A tyrosine in a loop is the most distinctive residue of this binding site, with an aromatic ring and a hydroxyl that a partner can both pack against and hydrogen-bond. It belongs to a glutaredoxin from Betaproteobacteria, one of a family of small proteins that carry out thiol-disulfide exchange.

Target sequence: MAESSRARPRFTVYSRAYCHLCDDMLEALEALRGEAGFDFEAVDVDADPVLESRFGEFVPVLMHGERELARGRLDSSLVRAYLRDFG

The binder was a nanobody, which meets its target mainly through three loops, CDR1, CDR2 and CDR3.

Starting design: QVQLQESGGGSVQAGGSLRLSCVASGSTSNIYNMDWYRQAPGKQRELVAGILSDGTTKYGDFVKGRFTISRDNAKNTVYLQMDSLKPEDTAVYYCAARTLIGGRISPRYWGHGTQVTVSS

Computed backbone of the complex, before any changes:
Amino acid sequence: MAESSRARPRFTVYSRAYCHLCDDMLEALEALRGEAGFDFEAVDVDADPVLESRFGEFVPVLMHGERELARGRLDSSLVRAYLRDFG
Amino acid sequence: QVQLQESGGGSVQAGGSLRLSCVASGSTSNIYNMDWYRQAPGKQRELVAGILSDGTTKYGDFVKGRFTISRDNAKNTVYLQMDSLKPEDTAVYYCAARTLIGGRISPRYWGHGTQVTVSS
């Protein structure tokens, strides 16, 4: 099987404007990115009705592809543990 | 890159009014929202008001109809009309903005702030 842990994972944060928890998660991820091997992007759920329907009630939602890593609040130990399984 | 410059701060008696302005410059075509935050000494910065590119507005709970945010797209300027000012509104007021490009939301850009002082 191909070893996926050699690629730098790219996470997606489903987010919306004027969401305090969303802002908190984005700040936490930015801080963690400086010491851990991942990239991420924030996506506005209100820009896409499919994303709003799926994630809107739950933002912020941290995803890696179709796998949900966290919602609401970020636990950096959870992300570090996930990244260890890649490497 | 977006640069933000606030103006219109000053001193006023309680019950008075002020109008703040924030001019955006640089790469302004992708501005997602423009907001006003405030920070009083010893307190955390808090959202006062925000306006999205589609005109949707949001206000902090403490505003209770006293402040109005508006935008002039032709001038890349957002305004905060502050009425019925109270001493507890004393703070530095910051303009902030984010951009949206390809569905991606930028980190927040900040202005330098303008002081508002409300005396009793």

Both chains are numbered sequentially as shown. The structures and binding effects described here are all computational predictions; none was measured in an experiment.

The distinctive tyrosine is the target's Y18. Around it lie the loop residues R16 and A17, a strand running from E41 to D44, and helical residues including D23 and A47. Much of this surface is acidic. In the starting model, the binder's N33 and D35 (CDR1) and I51, L52 and K58 (CDR2) met Y18, while Y32 (CDR1) reached A17 and D44. In CDR3, R98 and R108 formed salt bridges with D23, R104 paired with E41, and the backbones of G103 and I105 hydrogen-bonded to those of D44 and A42.

The first variant carried the mutation K to L at position 58, in CDR2. It was predicted to weaken binding, and the starting design remained the working design. K58 had packed against the target's Y18, but L58 was not placed confidently, so its contacts cannot be read. One plausible reason is the loss of a positive charge beside a largely acidic surface.

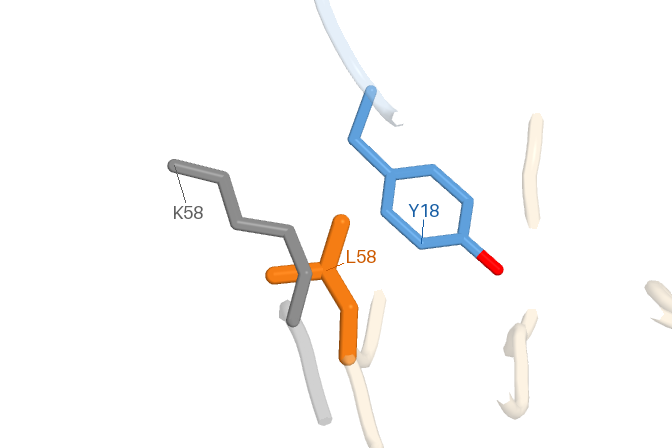
The binder's K58L mutation beside the target's Y18, with the old side chain in gray, the new one in orange and the target residue in blue. The close-ups each come from a single predicted structure, whose polar contacts are dashed; only those that persist from model to model count as bonds in the text.

The next variant changed I to F at position 105, in CDR3. Computed binding went up by a large margin, and this became the working design. I105 had packed on the target's A42 and D44; F105 kept both, added R16 and A17, and preserved the backbone hydrogen bond with A42. The larger aromatic side chain probably gained by covering more surface. That seemed to outweigh two losses in CDR1: Y32's packing on D44 and N33's hydrogen bond to Y18.

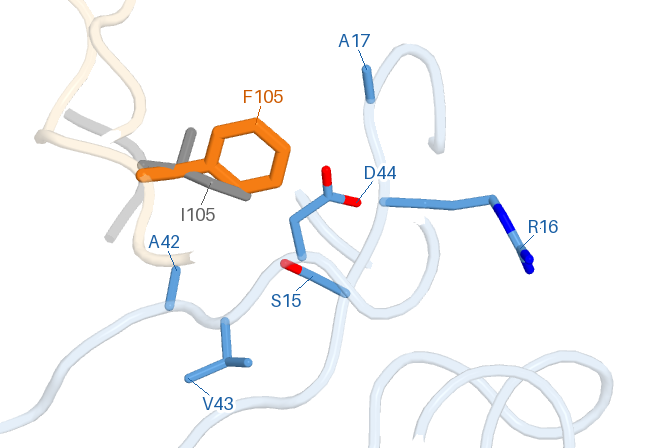
The I105F mutation, with the target's S15, R16, A17, A42, V43 and D44.

Two mutations came together in the following variant: Y to L at position 32, in CDR1, and G to D at position 103, in CDR3. The pair was expected to reduce affinity severely, and it was set aside. In the working design Y32 made only slight contact with the target's A17 and D44, while G103 held a backbone hydrogen bond with D44. Neither replacement had a reliable modelled position. A new negative charge near D44 may have been unfavorable, but the two effects cannot be separated.

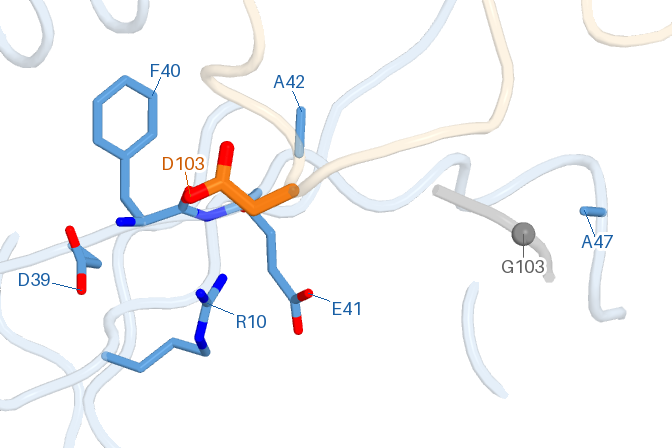
The G103D mutation laid onto the earlier design's pose, near the target's R10, D39, F40, E41, A42 and A47.

At position 104, also in CDR3, R was changed to W. This variant was predicted to bind far more weakly, so the working design stood. R104 had packed on the target's E41 and formed a salt bridge with it, whereas W104 could not be positioned with confidence. The bulk of tryptophan may have been hard to accommodate here, though no contacts are available to test that idea.

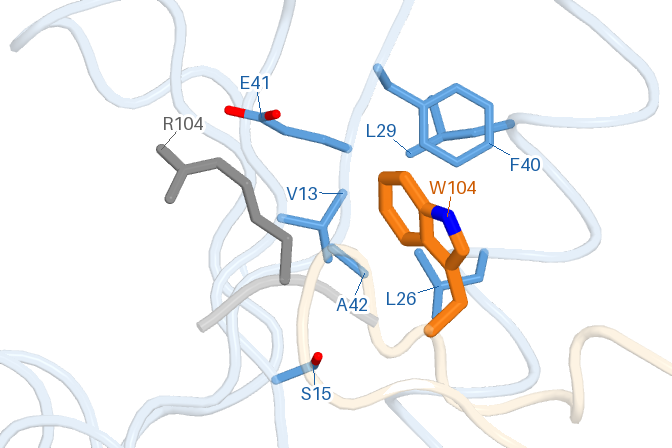
The R104W mutation laid onto the earlier design's pose, with the target's V13, S15, L26, L29, F40, E41 and A42.

In CDR2, L was replaced by Y at position 52. Computed binding went down steeply, and L52 was retained. L52 had packed on the target's Y18; Y52 did too, and added packing on H20 and a hydrogen bond to D23. But the whole pose shifted, costing I51's backbone hydrogen bond to Y18, R104's packing on E41 and R108's salt bridge with D23. The larger side chain probably gained its local contacts at the expense of the rest of the interface.

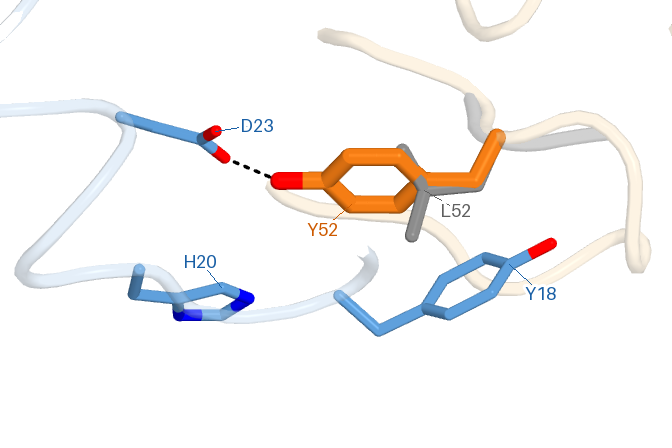
The L52Y mutation near the target's Y18, H20 and D23, with the old binder laid onto the new pose.

Position 105 was then changed from F to A. The variant was expected to have much lower affinity and was not carried forward. F105 had packed on the target's R16, A17, A42 and D44. A105 kept the backbone hydrogen bond with A42 but none of that packing, which suggests that the backbone bond alone could not replace the contribution of a large side chain.

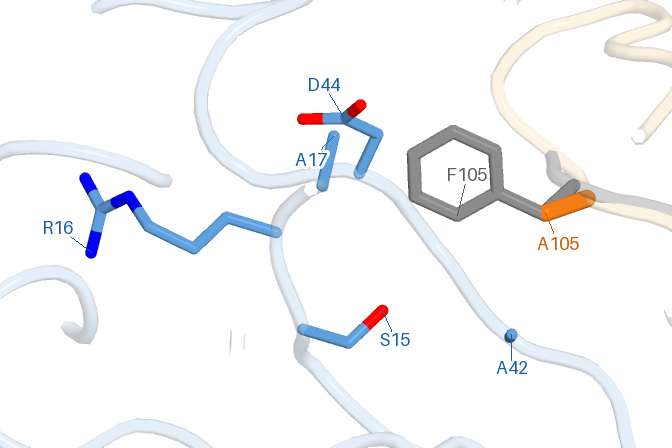
The F105A mutation, with the target's S15, R16, A17, A42 and D44.

The mutation I to D at position 51, in CDR2, followed. It was predicted to weaken binding, leaving the working design unchanged. The backbone of I51 had hydrogen-bonded to the target's Y18; D51 retained only marginal contact with that residue. Replacing a hydrophobic side chain with a charged one probably suited this position poorly.

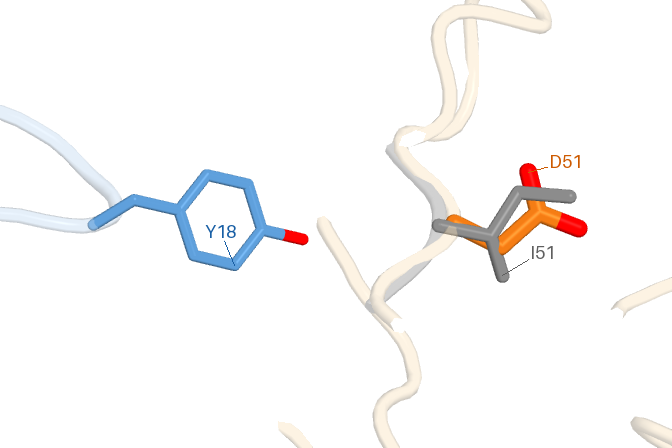
The I51D mutation beside the target's Y18.

Another variant placed L instead of F at position 105. Its computed binding fell far below that of the working design, so F105 stayed. L105 preserved the backbone hydrogen bond with the target's A42 and packed on A42 and D44, but no longer on R16 or A17. Leucine is hydrophobic but lacks an aromatic ring, and its narrower coverage may explain the loss.

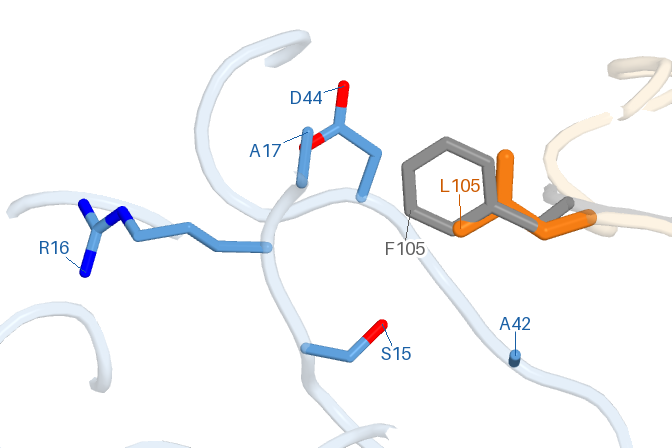
The F105L mutation, with the target's S15, R16, A17, A42 and D44.

At position 103, G was exchanged for Y. A large drop in affinity was expected, and G103 was kept. The contacts do not explain this result: Y103 retained the backbone hydrogen bond with the target's D44 and added packing on A47 and D48. The bulk of tyrosine may have carried a cost that a list of contacts does not show.

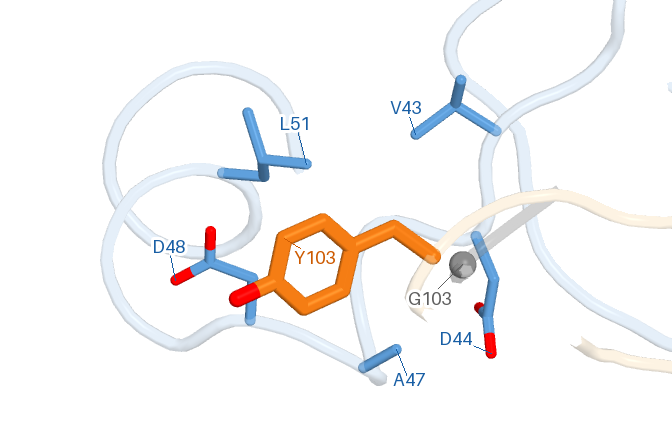
The G103Y mutation, with the target's V43, D44, A47, D48 and L51.

Position 105 was next changed from F to T. This too was predicted to weaken binding, and the working design was unchanged. T105 kept the backbone hydrogen bond with the target's A42 but lost the packing made by F105. Y32 in CDR1 gained packing and a hydrogen bond at D44, apparently without making up the difference. Threonine is probably too small and too polar to replace phenylalanine here.

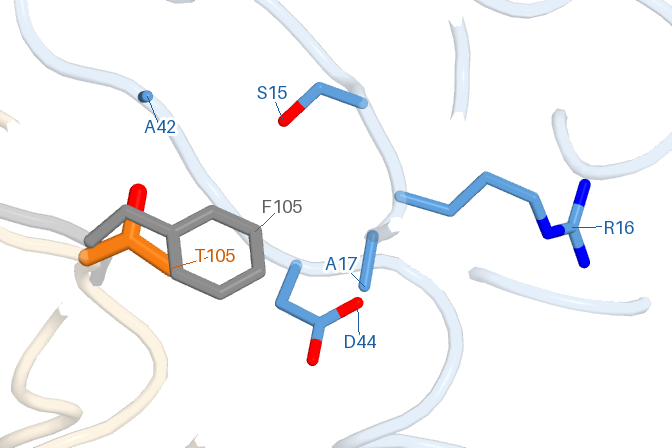
The F105T mutation, with the target's S15, R16, A17, A42 and D44.

Two CDR3 mutations were then combined: L to R at position 100 and G to V at position 103. Together they were predicted to strengthen binding, and the double variant became the working design. L100 had made only slight contact with the target's D44; R100 packed on D44 and A47 and formed a salt bridge with D44. V103 kept G103's backbone hydrogen bond with D44 and added packing on V43, A47 and L51. Opposite charges at one position and a compact hydrophobic side chain at the other offer a plausible explanation, but their shares cannot be divided.

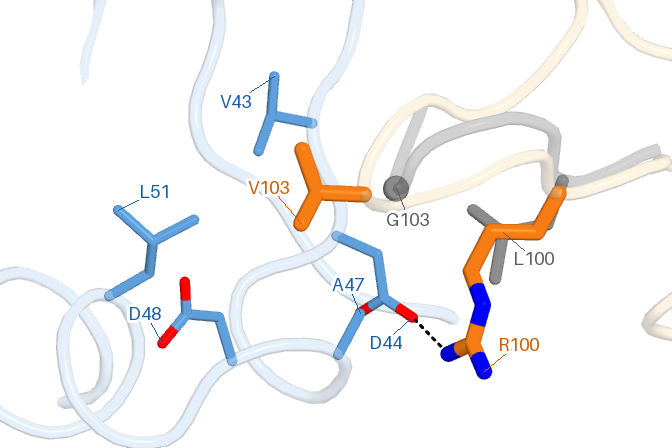
The L100R and G103V mutations, with the target's V43, D44, A47, D48 and L51.

In CDR1, D was changed to P at position 35. The variant was expected to reduce affinity drastically, and D35 was retained. D35 had both hydrogen-bonded to and packed on the target's Y18, while P35 had no dependable placement. Proline lacks the polar side chain of aspartate, so loss of the hydrogen bond is a likely contributor.

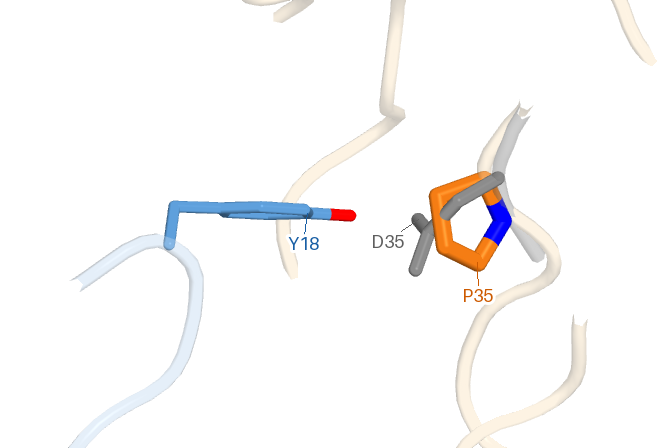
The D35P mutation laid onto the earlier design's pose, beside the target's Y18.

The mutation F to L at position 105 was tried again, now with R100 and V103 present. Computed binding stayed about the same, and F105 was kept. L105 again packed on the target's A42 and D44 but not on R16 or A17, while Y32 gained packing on A17 and a hydrogen bond to D44. Those gains may have offset the smaller side chain, although the contacts do not settle why leucine fared so differently in the two backgrounds.

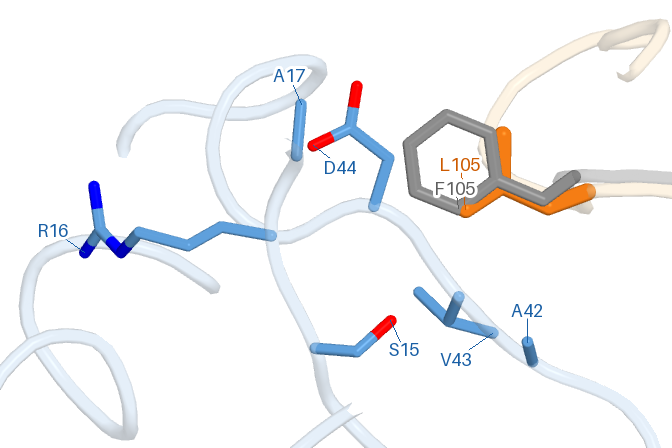
The F105L mutation in the later background, with the target's S15, R16, A17, A42, V43 and D44.

Position 104 was revisited with a change from R to Y. This variant was predicted to strengthen binding and became the working design. Y104 gave up R104's salt bridge with the target's E41 but still packed on E41 and added V43. An aromatic side chain smaller than tryptophan may have gained enough packing to offset the lost charge pair.

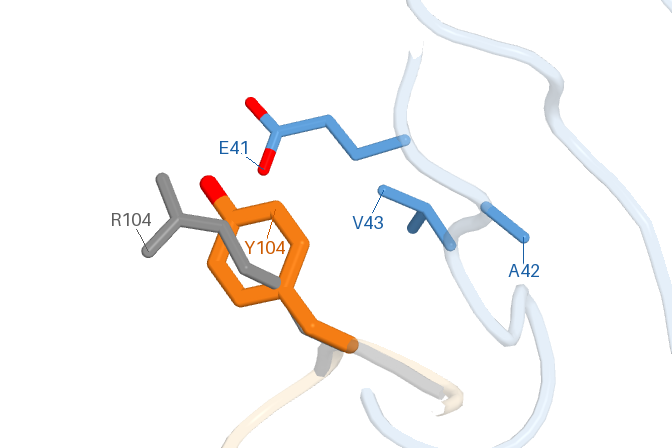
The R104Y mutation, with the target's E41, A42 and V43.

The next variant paired N to T at position 33, in CDR1, with G to T at position 50, in CDR2. Computed binding went down sharply, and neither mutation was kept. N33 and G50 had each made only faint contact with the target's Y18, and neither threonine was modelled confidently. The contacts therefore give no clear reason, nor do they show which change mattered.

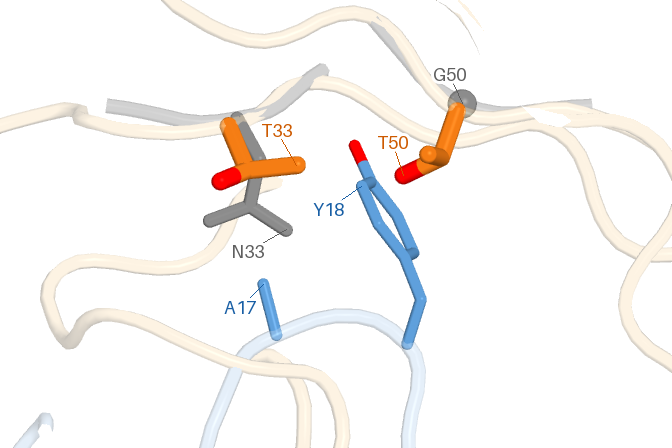
The N33T and G50T mutations laid onto the earlier design's pose, near the target's A17 and Y18.

Position 51 was then changed from I to E. The variant was expected to lose much of its affinity, and I51 remained. Its backbone hydrogen bond to the target's Y18 could not be confirmed for E51, whose position was uncertain. As with aspartate, a charged side chain probably suited this position less well than a hydrophobic one.

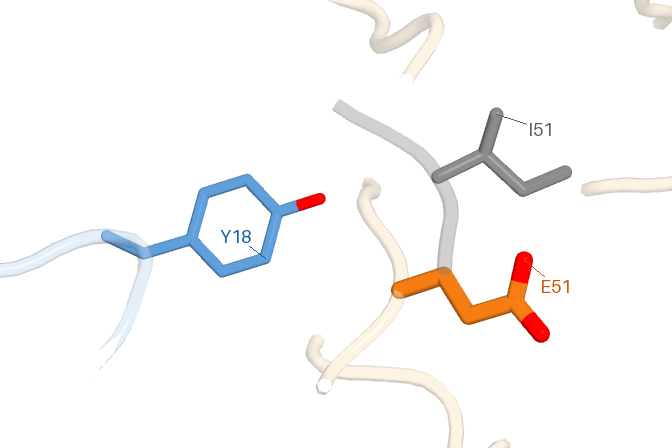
The I51E mutation beside the target's Y18.

A further variant joined G to I at position 50 with V to K at position 103. The pair was predicted to weaken binding greatly, and the working design was retained. I50 gained packing on the target's Y18, and Y32 gained packing on A17. K103 kept the backbone hydrogen bond with D44 and packing on V43, but lost A47 and L51. D35 lost both its contacts with Y18, and I51 lost its backbone hydrogen bond there. The bulkier I50 may have disturbed its neighbors, but the separate effects remain unknown.

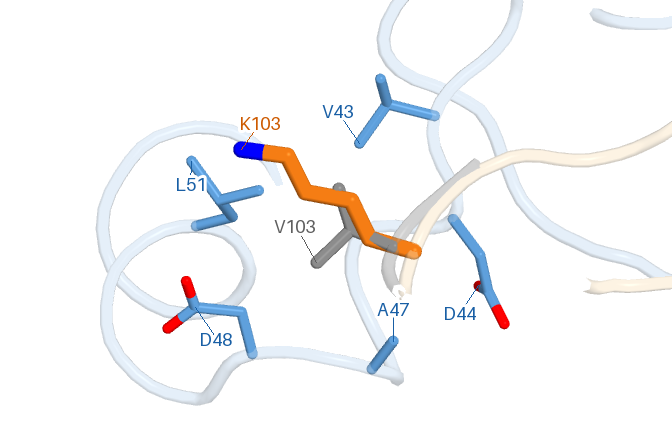
The V103K mutation, with the target's V43, D44, A47, D48 and L51.

The best design overall was therefore the one carrying R100, V103, Y104 and F105, with a large predicted gain in binding over the starting design.

Final design: QVQLQESGGGSVQAGGSLRLSCVASGSTSNIYNMDWYRQAPGKQRELVAGILSDGTTKYGDFVKGRFTISRDNAKNTVYLQMDSLKPEDTAVYYCAARTRIGVYFSPRYWGHGTQVTVSS

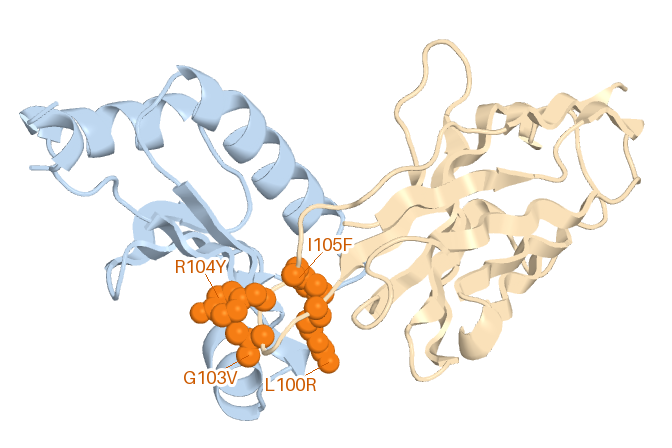
The whole final complex, with the target in pale blue, the binder in pale orange and the side chains that differ from the start as orange spheres.

For this target, the predictions favor a CDR3 that covers the strand from E41 to D44 while CDR1 and CDR2 hold Y18. Position 105 favors a large hydrophobic side chain: phenylalanine served well, leucine matched it only in the later background, and alanine and threonine were too small. Position 104 favors tyrosine over arginine, while tryptophan fared badly in the earlier background. At position 103 compact valine looks suitable and tyrosine does not; aspartate and lysine also fared poorly, but only in pairs. Arginine at position 100 suits acidic D44, though its benefit was never separated from that of V103.

Around Y18, the predictions favor keeping D35, I51, L52 and K58, and avoiding proline at 35, acidic side chains at 51, tyrosine at 52 and leucine at 58. Positions 32, 33 and 50 were changed only in pairs, so caution is the most that can be advised there. R108, never varied, kept its salt bridge with D23 in the final model and is a reasonable residue to preserve. The broader lesson is to judge a new contact by what happens to the whole interface: Y52 and Y103 both added contacts, yet both were predicted to bind much more weakly.